# Mutations of a minibinder against a molybdopterin synthase sulfur carrier subunit

Target, the sulfur carrier subunit from Candidatus Bathyarchaeota archaeon (possibly a single domain): MPKVKVRLYTILREAAGTREVEVEASTVSEALTRLLERFGSHLKGKLLDEETGRLRPFYNILVNGRRISYPREAQLALKQGDILDIFPPVGGG

Starting binder, 86 residues: DEEKELRREMANYFLSSMFEIMLRHKVAGKIVQSLGEKAQDVFDENPDKELTLEEVFELLMEKADDPEEKEVIKAIREEIEKRLAQ

Structure prediction before any mutation:
Amino acid sequence: MPKVKVRLYTILREAAGTREVEVEASTVSEALTRLLERFGSHLKGKLLDEETGRLRPFYNILVNGRRISYPREAQLALKQGDILDIFPPVGGG
Amino acid sequence: DEEKELRREMANYFLSSMFEIMLRHKVAGKIVQSLGEKAQDVFDENPDKELTLEEVFELLMEKADDPEEKEVIKAIREEIEKRLAQ
Repeated sequence: MPKVKVRLYTILREAAGTREVEVEASTVSEALTRLLERFGSHLKGKLLDEETGRLRPFYNILVNGRRISYPREAQLALKQGDILDIFPPVGGG
Repeated sequence: DEEKELRREMANYFLSSMFEIMLRHKVAGKIVQSLGEKAQDVFDENPDKELTLEEVFELLMEKADDPEEKEVIKAIREEIEKRLAQ
């Protein structure tokens, strides 16, 4: 399993209590699952839309600085040492 | 308390705006990651201070490693200042 670093910003950082965490994940969706498993309901409410259970609209996920489309690229393969940046949208838009 | 919430809102606005601007302008991914980390460092290193936008940009500029990062910071500053003037 690749070990990847997930960096958290703003309200996600506050909810998780850390600015970064290392997870073992082969895809972007798996990295998100590992993140939610580790940090629980506090992070889930900040990251997921409570009605749909999906990532909140316009949330940004970067893989090595490249913005990906979620859920379209949810199965994007991760490599050892990849860095993910996750942060909310400005003003919802 | 209200001051802590205001500082949190300012940090959120700055970081989110900074990332949006860099992505819109297709800034290289290595720089996006470097400046994202450095901007978070500015706020983490000053948790109890009410930083002005000028102070945030000054501190971020001090952390910049090369001319390209400095140019990106200048572009971010210009765009944010335009948005706040509207």

The site combines a hydrophobic strand surface (target Tyr9, Leu62 and Phe87) with charged neighbors (target Arg7, Arg13, Glu14 and Arg19). Helix 1 of the binder lays Phe19 and Leu23 against the hydrophobic region, while helix 2 presents Glu37, Asp41 and Asp44 to the arginines.

All structures are modeled, and every outcome is a prediction drawn from the modeled interface, not a measurement. Each mutant is compared with the reference, the best design up to that point, initially the starting binder.

## 1. L23S and Q33N

The L23S/Q33N mutant ranks far lower than the reference. In the reference, binder Leu23 packs against target Leu62 and Arg67, while Gln33 lies against target Asn64, Gly65 and Ile83 and makes a backbone hydrogen bond with target Arg7. The mutant has no reliable placement. Losing leucine's hydrophobic surface is a plausible cause, but the two effects cannot be separated.

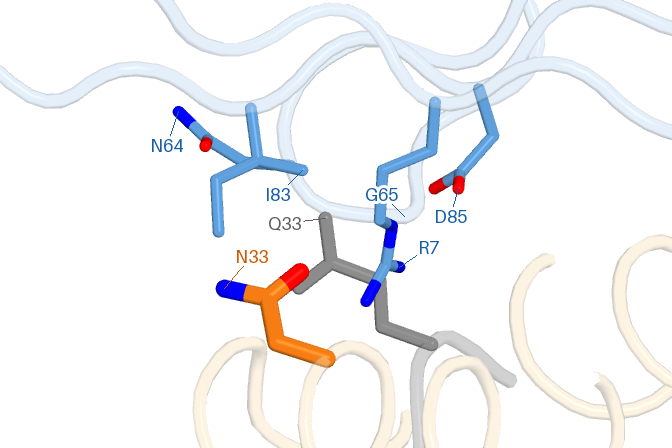
Q33N near target Arg7, Asn64, Gly65, Ile83 and Asp85, with the old side chain in gray, the new in orange and target residues in blue. Throughout, dashed lines are the polar contacts of just the one model drawn; only those that persist from model to model count as bonds in the text.

## 2. L15A and S17R

With L15A and S17R in helix 1, the binder scores below the reference. Leu15 only grazes target Thr10, and alanine makes no lasting contact. Arg17 brushes target Val90 as lightly as serine does. Such marginal contacts do not explain the decline.

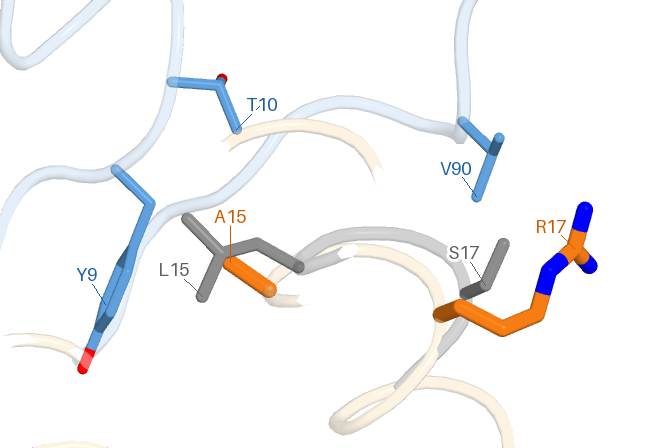
L15A and S17R with target Tyr9, Thr10 and Val90.

## 3. E37K

E37K is disfavored by the calculation. Binder Glu37, in helix 2, forms a salt bridge with target Arg7 and a backbone hydrogen bond with target Arg19. The mutant adopts another pose, with Lys37 against target Thr10. In this background, reversing the charge beside two arginines appears to unsettle the original arrangement.

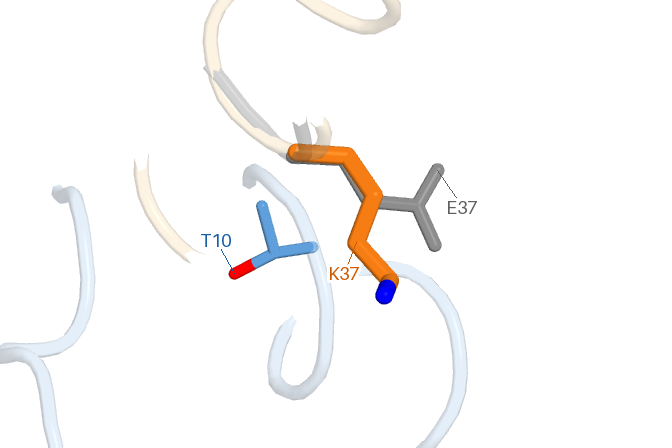
E37K and target Thr10, with the old binder overlaid on the new pose.

## 4. F19V

F19V ranks higher and becomes the reference. Binder Phe19 spans target Tyr9, Leu62 and Phe87, whereas the smaller valine reaches only Phe87. Elsewhere, binder Leu23 gains target Asn60 and Val32 gains target Leu62. Gln33 trades its contacts with target Arg7, Asn64 and Ile83 for a hydrogen bond to target Asp85. The benefit may come from this resettling more than from valine's own packing.

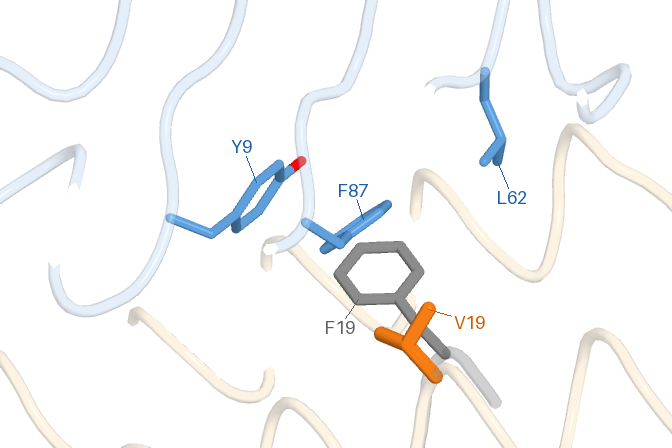
F19V with target Tyr9, Leu62 and Phe87.

## 5. N12R and S16F

The N12R/S16F mutant is inferior by the score. Binder Arg12 keeps asparagine's contact with target Thr10, adds Ile11, and turns a hydrogen bond to target Glu14 into a salt bridge. Binder Phe16 packs on target Pro89 and Val90 but cannot make serine's hydrogen bond to the target Pro88 backbone. Binder Arg8 also leaves target Glu14, and the salt bridge to target Arg19 passes from Asp44 to Glu37. The new contacts apparently fail to repay these losses.

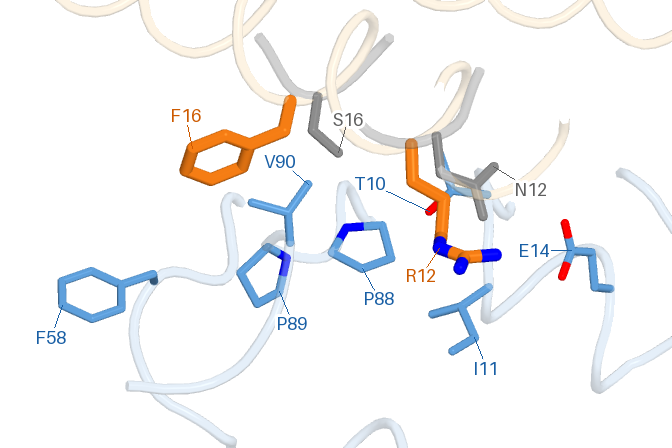
S16F and N12R with target Thr10, Ile11, Glu14, Phe58, Pro88, Pro89 and Val90.

## 6. G29S and E37K

Combining G29S with E37K gives a mutant that ranks far worse. No dependable pose emerges. Lysine removes the salt bridge from binder Glu37 to target Arg7, while serine adds a side chain where binder Gly29 skims target Gly65. Either change could contribute.

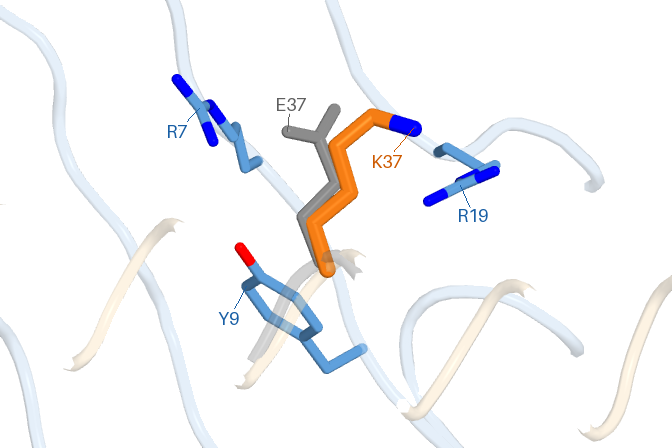
E37K with target Arg7, Tyr9 and Arg19, the mutant overlaid on the earlier pose.

## 7. N12M and E37Q

The calculation disfavors the N12M/E37Q pair. Binder Met12 packs on target Thr10 and Ile11 but gives up the hydrogen bond to Glu14. Binder Gln37 hydrogen-bonds to target Arg7 and packs against it and Tyr9, without the former salt bridge. The added packing seems not to offset the lost polar interactions.

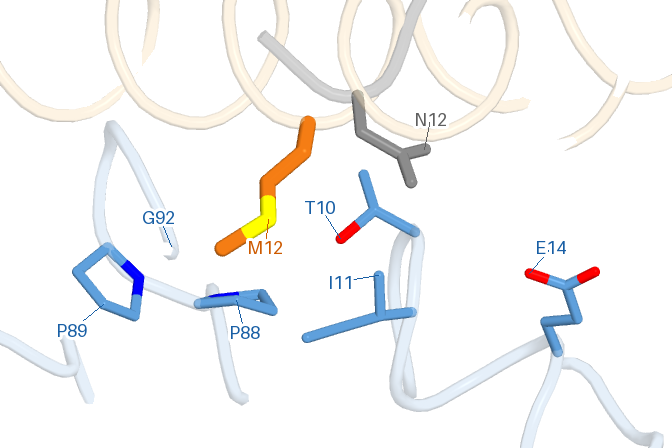
N12M with target Thr10, Ile11, Glu14, Pro88, Pro89 and Gly92.

## 8. E37K and Q40G

E37K together with Q40G scores far below the reference. The model cannot place this mutant with confidence. Besides losing the salt bridge to target Arg7, it lacks binder Gln40, which hydrogen-bonds to the target Thr10 backbone and packs on Arg13. Glycine can do neither with a side chain and may also loosen helix 2.

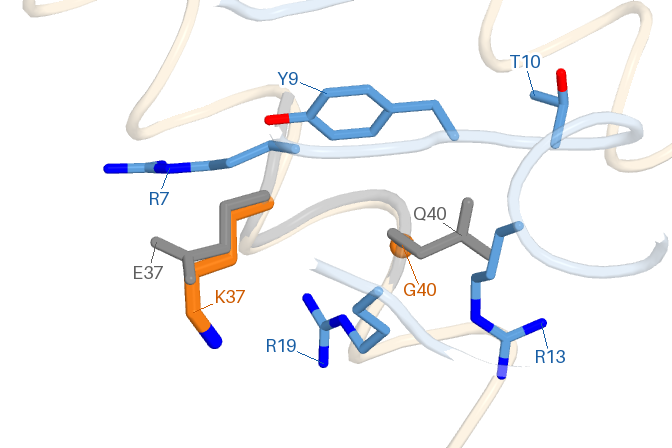
Q40G and E37K with target Arg7, Tyr9, Thr10, Arg13 and Arg19, the mutant overlaid on the earlier pose.

## 9. L15I and D44M

The L15I/D44M mutant is far inferior by the score. Its position on the target is uncertain. In the reference, binder Leu15 packs on target Thr10 and Phe87, and Asp44 forms salt bridges with target Arg13 and Arg19. Isoleucine preserves hydrophobic character, whereas methionine abolishes the charge pairing, making D44M the likelier cause.

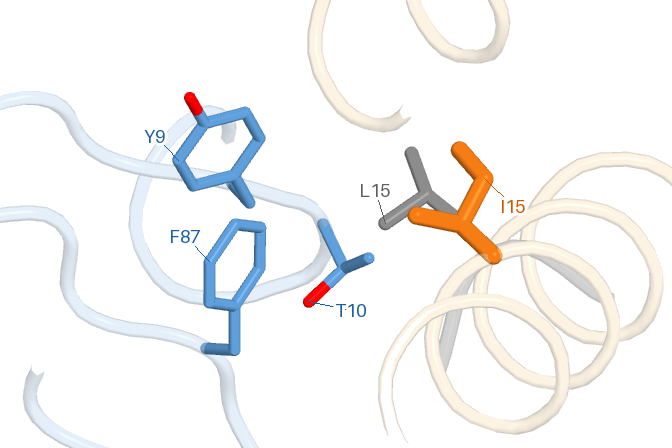
L15I with target Tyr9, Thr10 and Phe87, the mutant overlaid on the earlier pose.

## 10. L15I and Q33S

L15I with Q33S scores above the reference, and both mutations are carried forward. Binder Ile15 retains target Thr10 but loses Phe87. Binder Ser33 keeps the hydrogen bond to target Asp85 without glutamine's packing on Gly65 and Asp85. A short side chain may make this bond at less cost in flexibility, although neither mutation is isolated. The tolerance of Ile15 here points further to D44M in mutant 9.

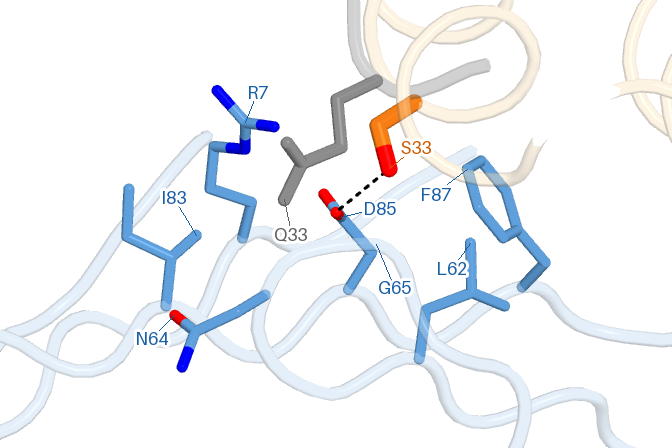
Q33S with target Arg7, Leu62, Asn64, Gly65, Ile83, Asp85 and Phe87.

## 11. S33Y

S33Y ranks far lower. The hydrogen bond from binder Ser33 to target Asp85 gives way to a model with no convincing pose. Tyrosine also bears a hydroxyl, but at the end of a rigid ring that is probably too bulky for this spot.

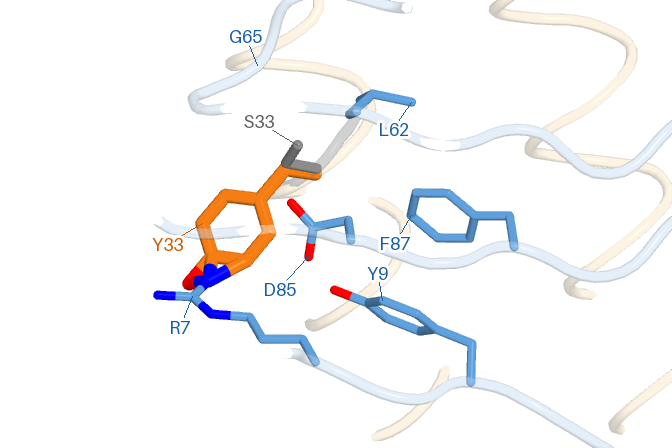
S33Y with target Arg7, Tyr9, Leu62, Gly65, Asp85 and Phe87.

## 12. E20Q and Q40F

The E20Q/Q40F mutant is strongly disfavored by the calculation. It docks differently, with binder residue 20 moving from target Val90 to Gly65. Binder Phe40 rests on target Thr10 and Val90, replacing glutamine's hydrogen bond to the Thr10 backbone and its packing on Arg13. Together with mutant 8, this suggests that position 40 needs a polar side chain, though both carry a second mutation.

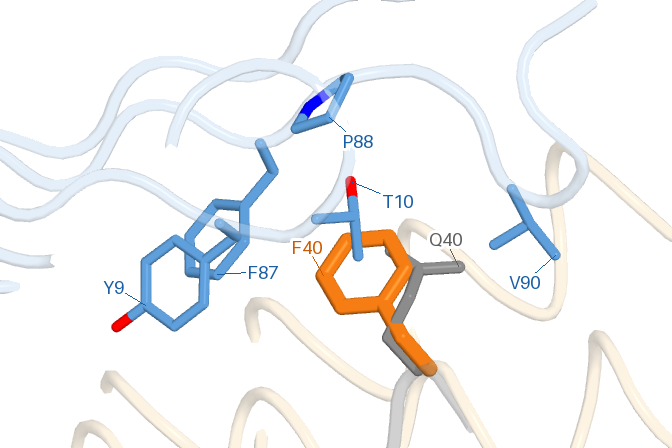
Q40F with target Tyr9, Thr10, Phe87, Pro88 and Val90, the old binder overlaid on the new pose.

## 13. V32I and D41E

With V32I and D41E, the binder ranks worse than the reference. Each mutation adds one carbon in helix 2 and keeps its partner: Ile32 packs on target Leu62, and Glu41 forms a salt bridge with target Arg19. The contacts leave the decline unexplained.

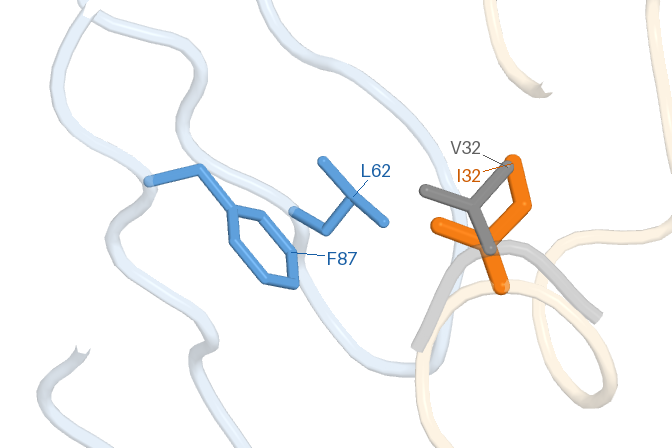
V32I with target Leu62 and Phe87.

## 14. V19F and E37K

The V19F/E37K mutant is far superior by the score and becomes the reference. Restored binder Phe19 again covers target Tyr9, Leu62 and Phe87. Binder Lys37 packs on target Arg7 instead of forming a salt bridge, and makes a backbone hydrogen bond with target Arg19 despite their nearby like charges. Binder Gln40 gains hydrogen bonds to target Arg13 and the Leu8 backbone, plus packing on Tyr9. These gains appear to outweigh the lost contacts of binder Tyr13, Ser16 and Leu23 with target Val90, Pro88 and Asn60, respectively.

Mutant 3 also has Phe19 and Lys37 and differs only in lacking Ile15 and Ser33. One or both of those residues therefore seem to make this combination favorable.

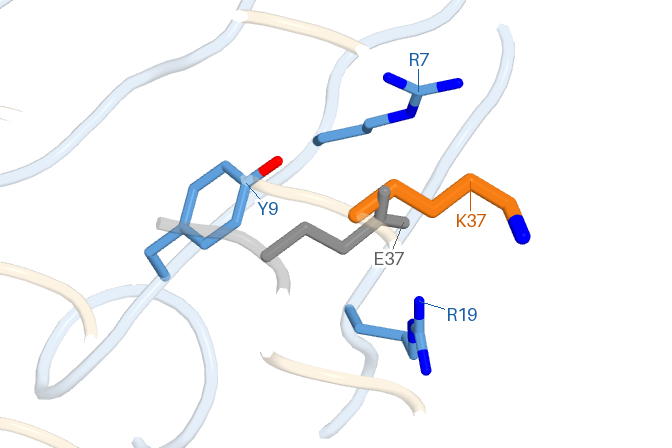
E37K with target Arg7, Tyr9 and Arg19.

## 15. S16G and G29P

S16G combined with G29P scores far below the reference. The pose shifts, and binder residue 16 leaves target Val90 for a faint approach to Asn60 and Arg67. Binder Pro29 loses glycine's slight contact with target Asn64 and Gly65. Binder Ser33 no longer bonds to target Asp85, and Gln40 loses target Leu8 and Tyr9. Both substitutions can destabilize helices, which may account for the displacement.

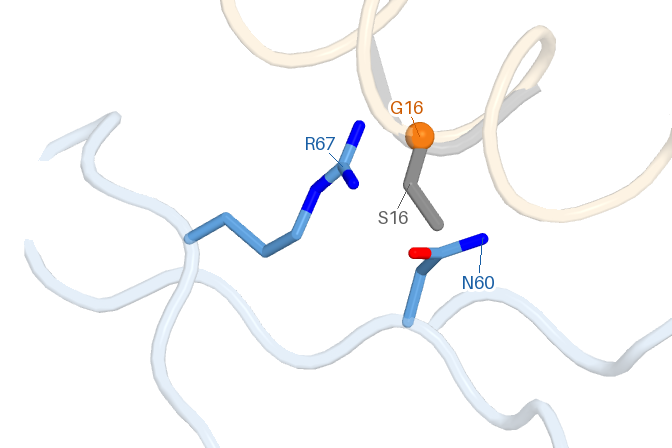
S16G with target Asn60 and Arg67, the old binder overlaid on the new pose.

## 16. F19W and D41E

The F19W/D41E mutant ranks far worse. No well-defined complex is predicted. Tryptophan may be too large for the space binder Phe19 fills among target Tyr9, Leu62 and Phe87. The longer Glu41 could also disturb the salt bridge to target Arg19.

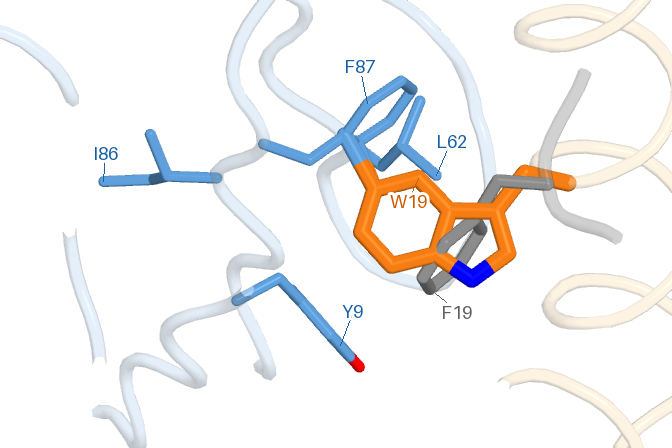
F19W with target Tyr9, Leu62, Ile86 and Phe87.

## 17. F19I and D41E

The calculation strongly disfavors F19I with D41E. In a different pose, binder Ile19 touches target Leu62 and Phe87 but misses Tyr9, and Glu41 has no persistent partner. Since valine is favored at position 19 in an earlier background, smaller size alone is an incomplete explanation. D41E, shared with mutants 13 and 16, may contribute.

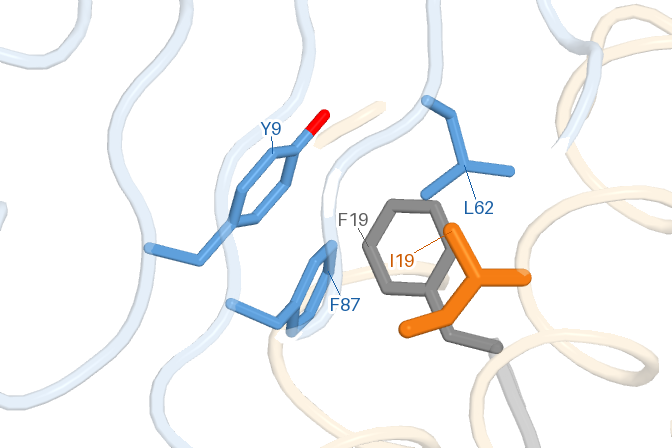
F19I with target Tyr9, Leu62 and Phe87.

## Final design

Mutant 14 is the best overall, ranking far higher than the start with a confidently predicted interface. Its net mutations are L15I, Q33S and E37K.

Final binder: DEEKELRREMANYFISSMFEIMLRHKVAGKIVSSLGKKAQDVFDENPDKELTLEEVFELLMEKADDPEEKEVIKAIREEIEKRLAQ

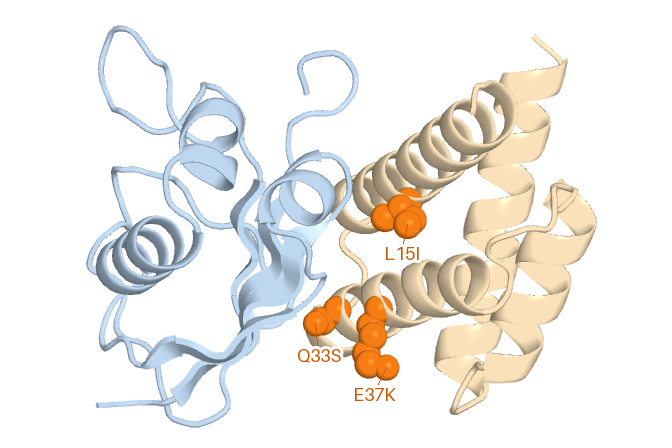
The final complex, with the target in pale blue, the binder in pale orange and side chains that differ from the start as orange spheres.

## What the target wants

On helix 1, the predictions favor hydrophobic coverage of the target's strands: binder Phe19 on target Tyr9, Leu62 and Phe87, flanked by Ile15 on target Tyr9 and Leu23 on target Leu62 and Arg67. Valine can serve at position 19 in some backgrounds. Small polar residues suit the edge, with binder Asn12 bonding to target Glu14 and Ser16 resting on target Val90.

On helix 2, they favor a compact hydrogen-bonding residue at 33 for target Arg7 and Asp85, and glutamine at 40 for target Arg13 and the Leu8 backbone. Aspartate at 41 pairs with target Arg19, and at 44 with both Arg13 and Arg19. Position 37 depends on context: lysine is favored only in the company of Ile15, Phe19 and Ser33.

The calculations argue most directly against a bulky ring at binder position 33. Evidence from paired mutations also cautions against tryptophan or isoleucine at 19, serine at 23, replacing Gln40, lengthening Asp41, neutralizing Asp44, and introducing glycine or proline into the contacting helices.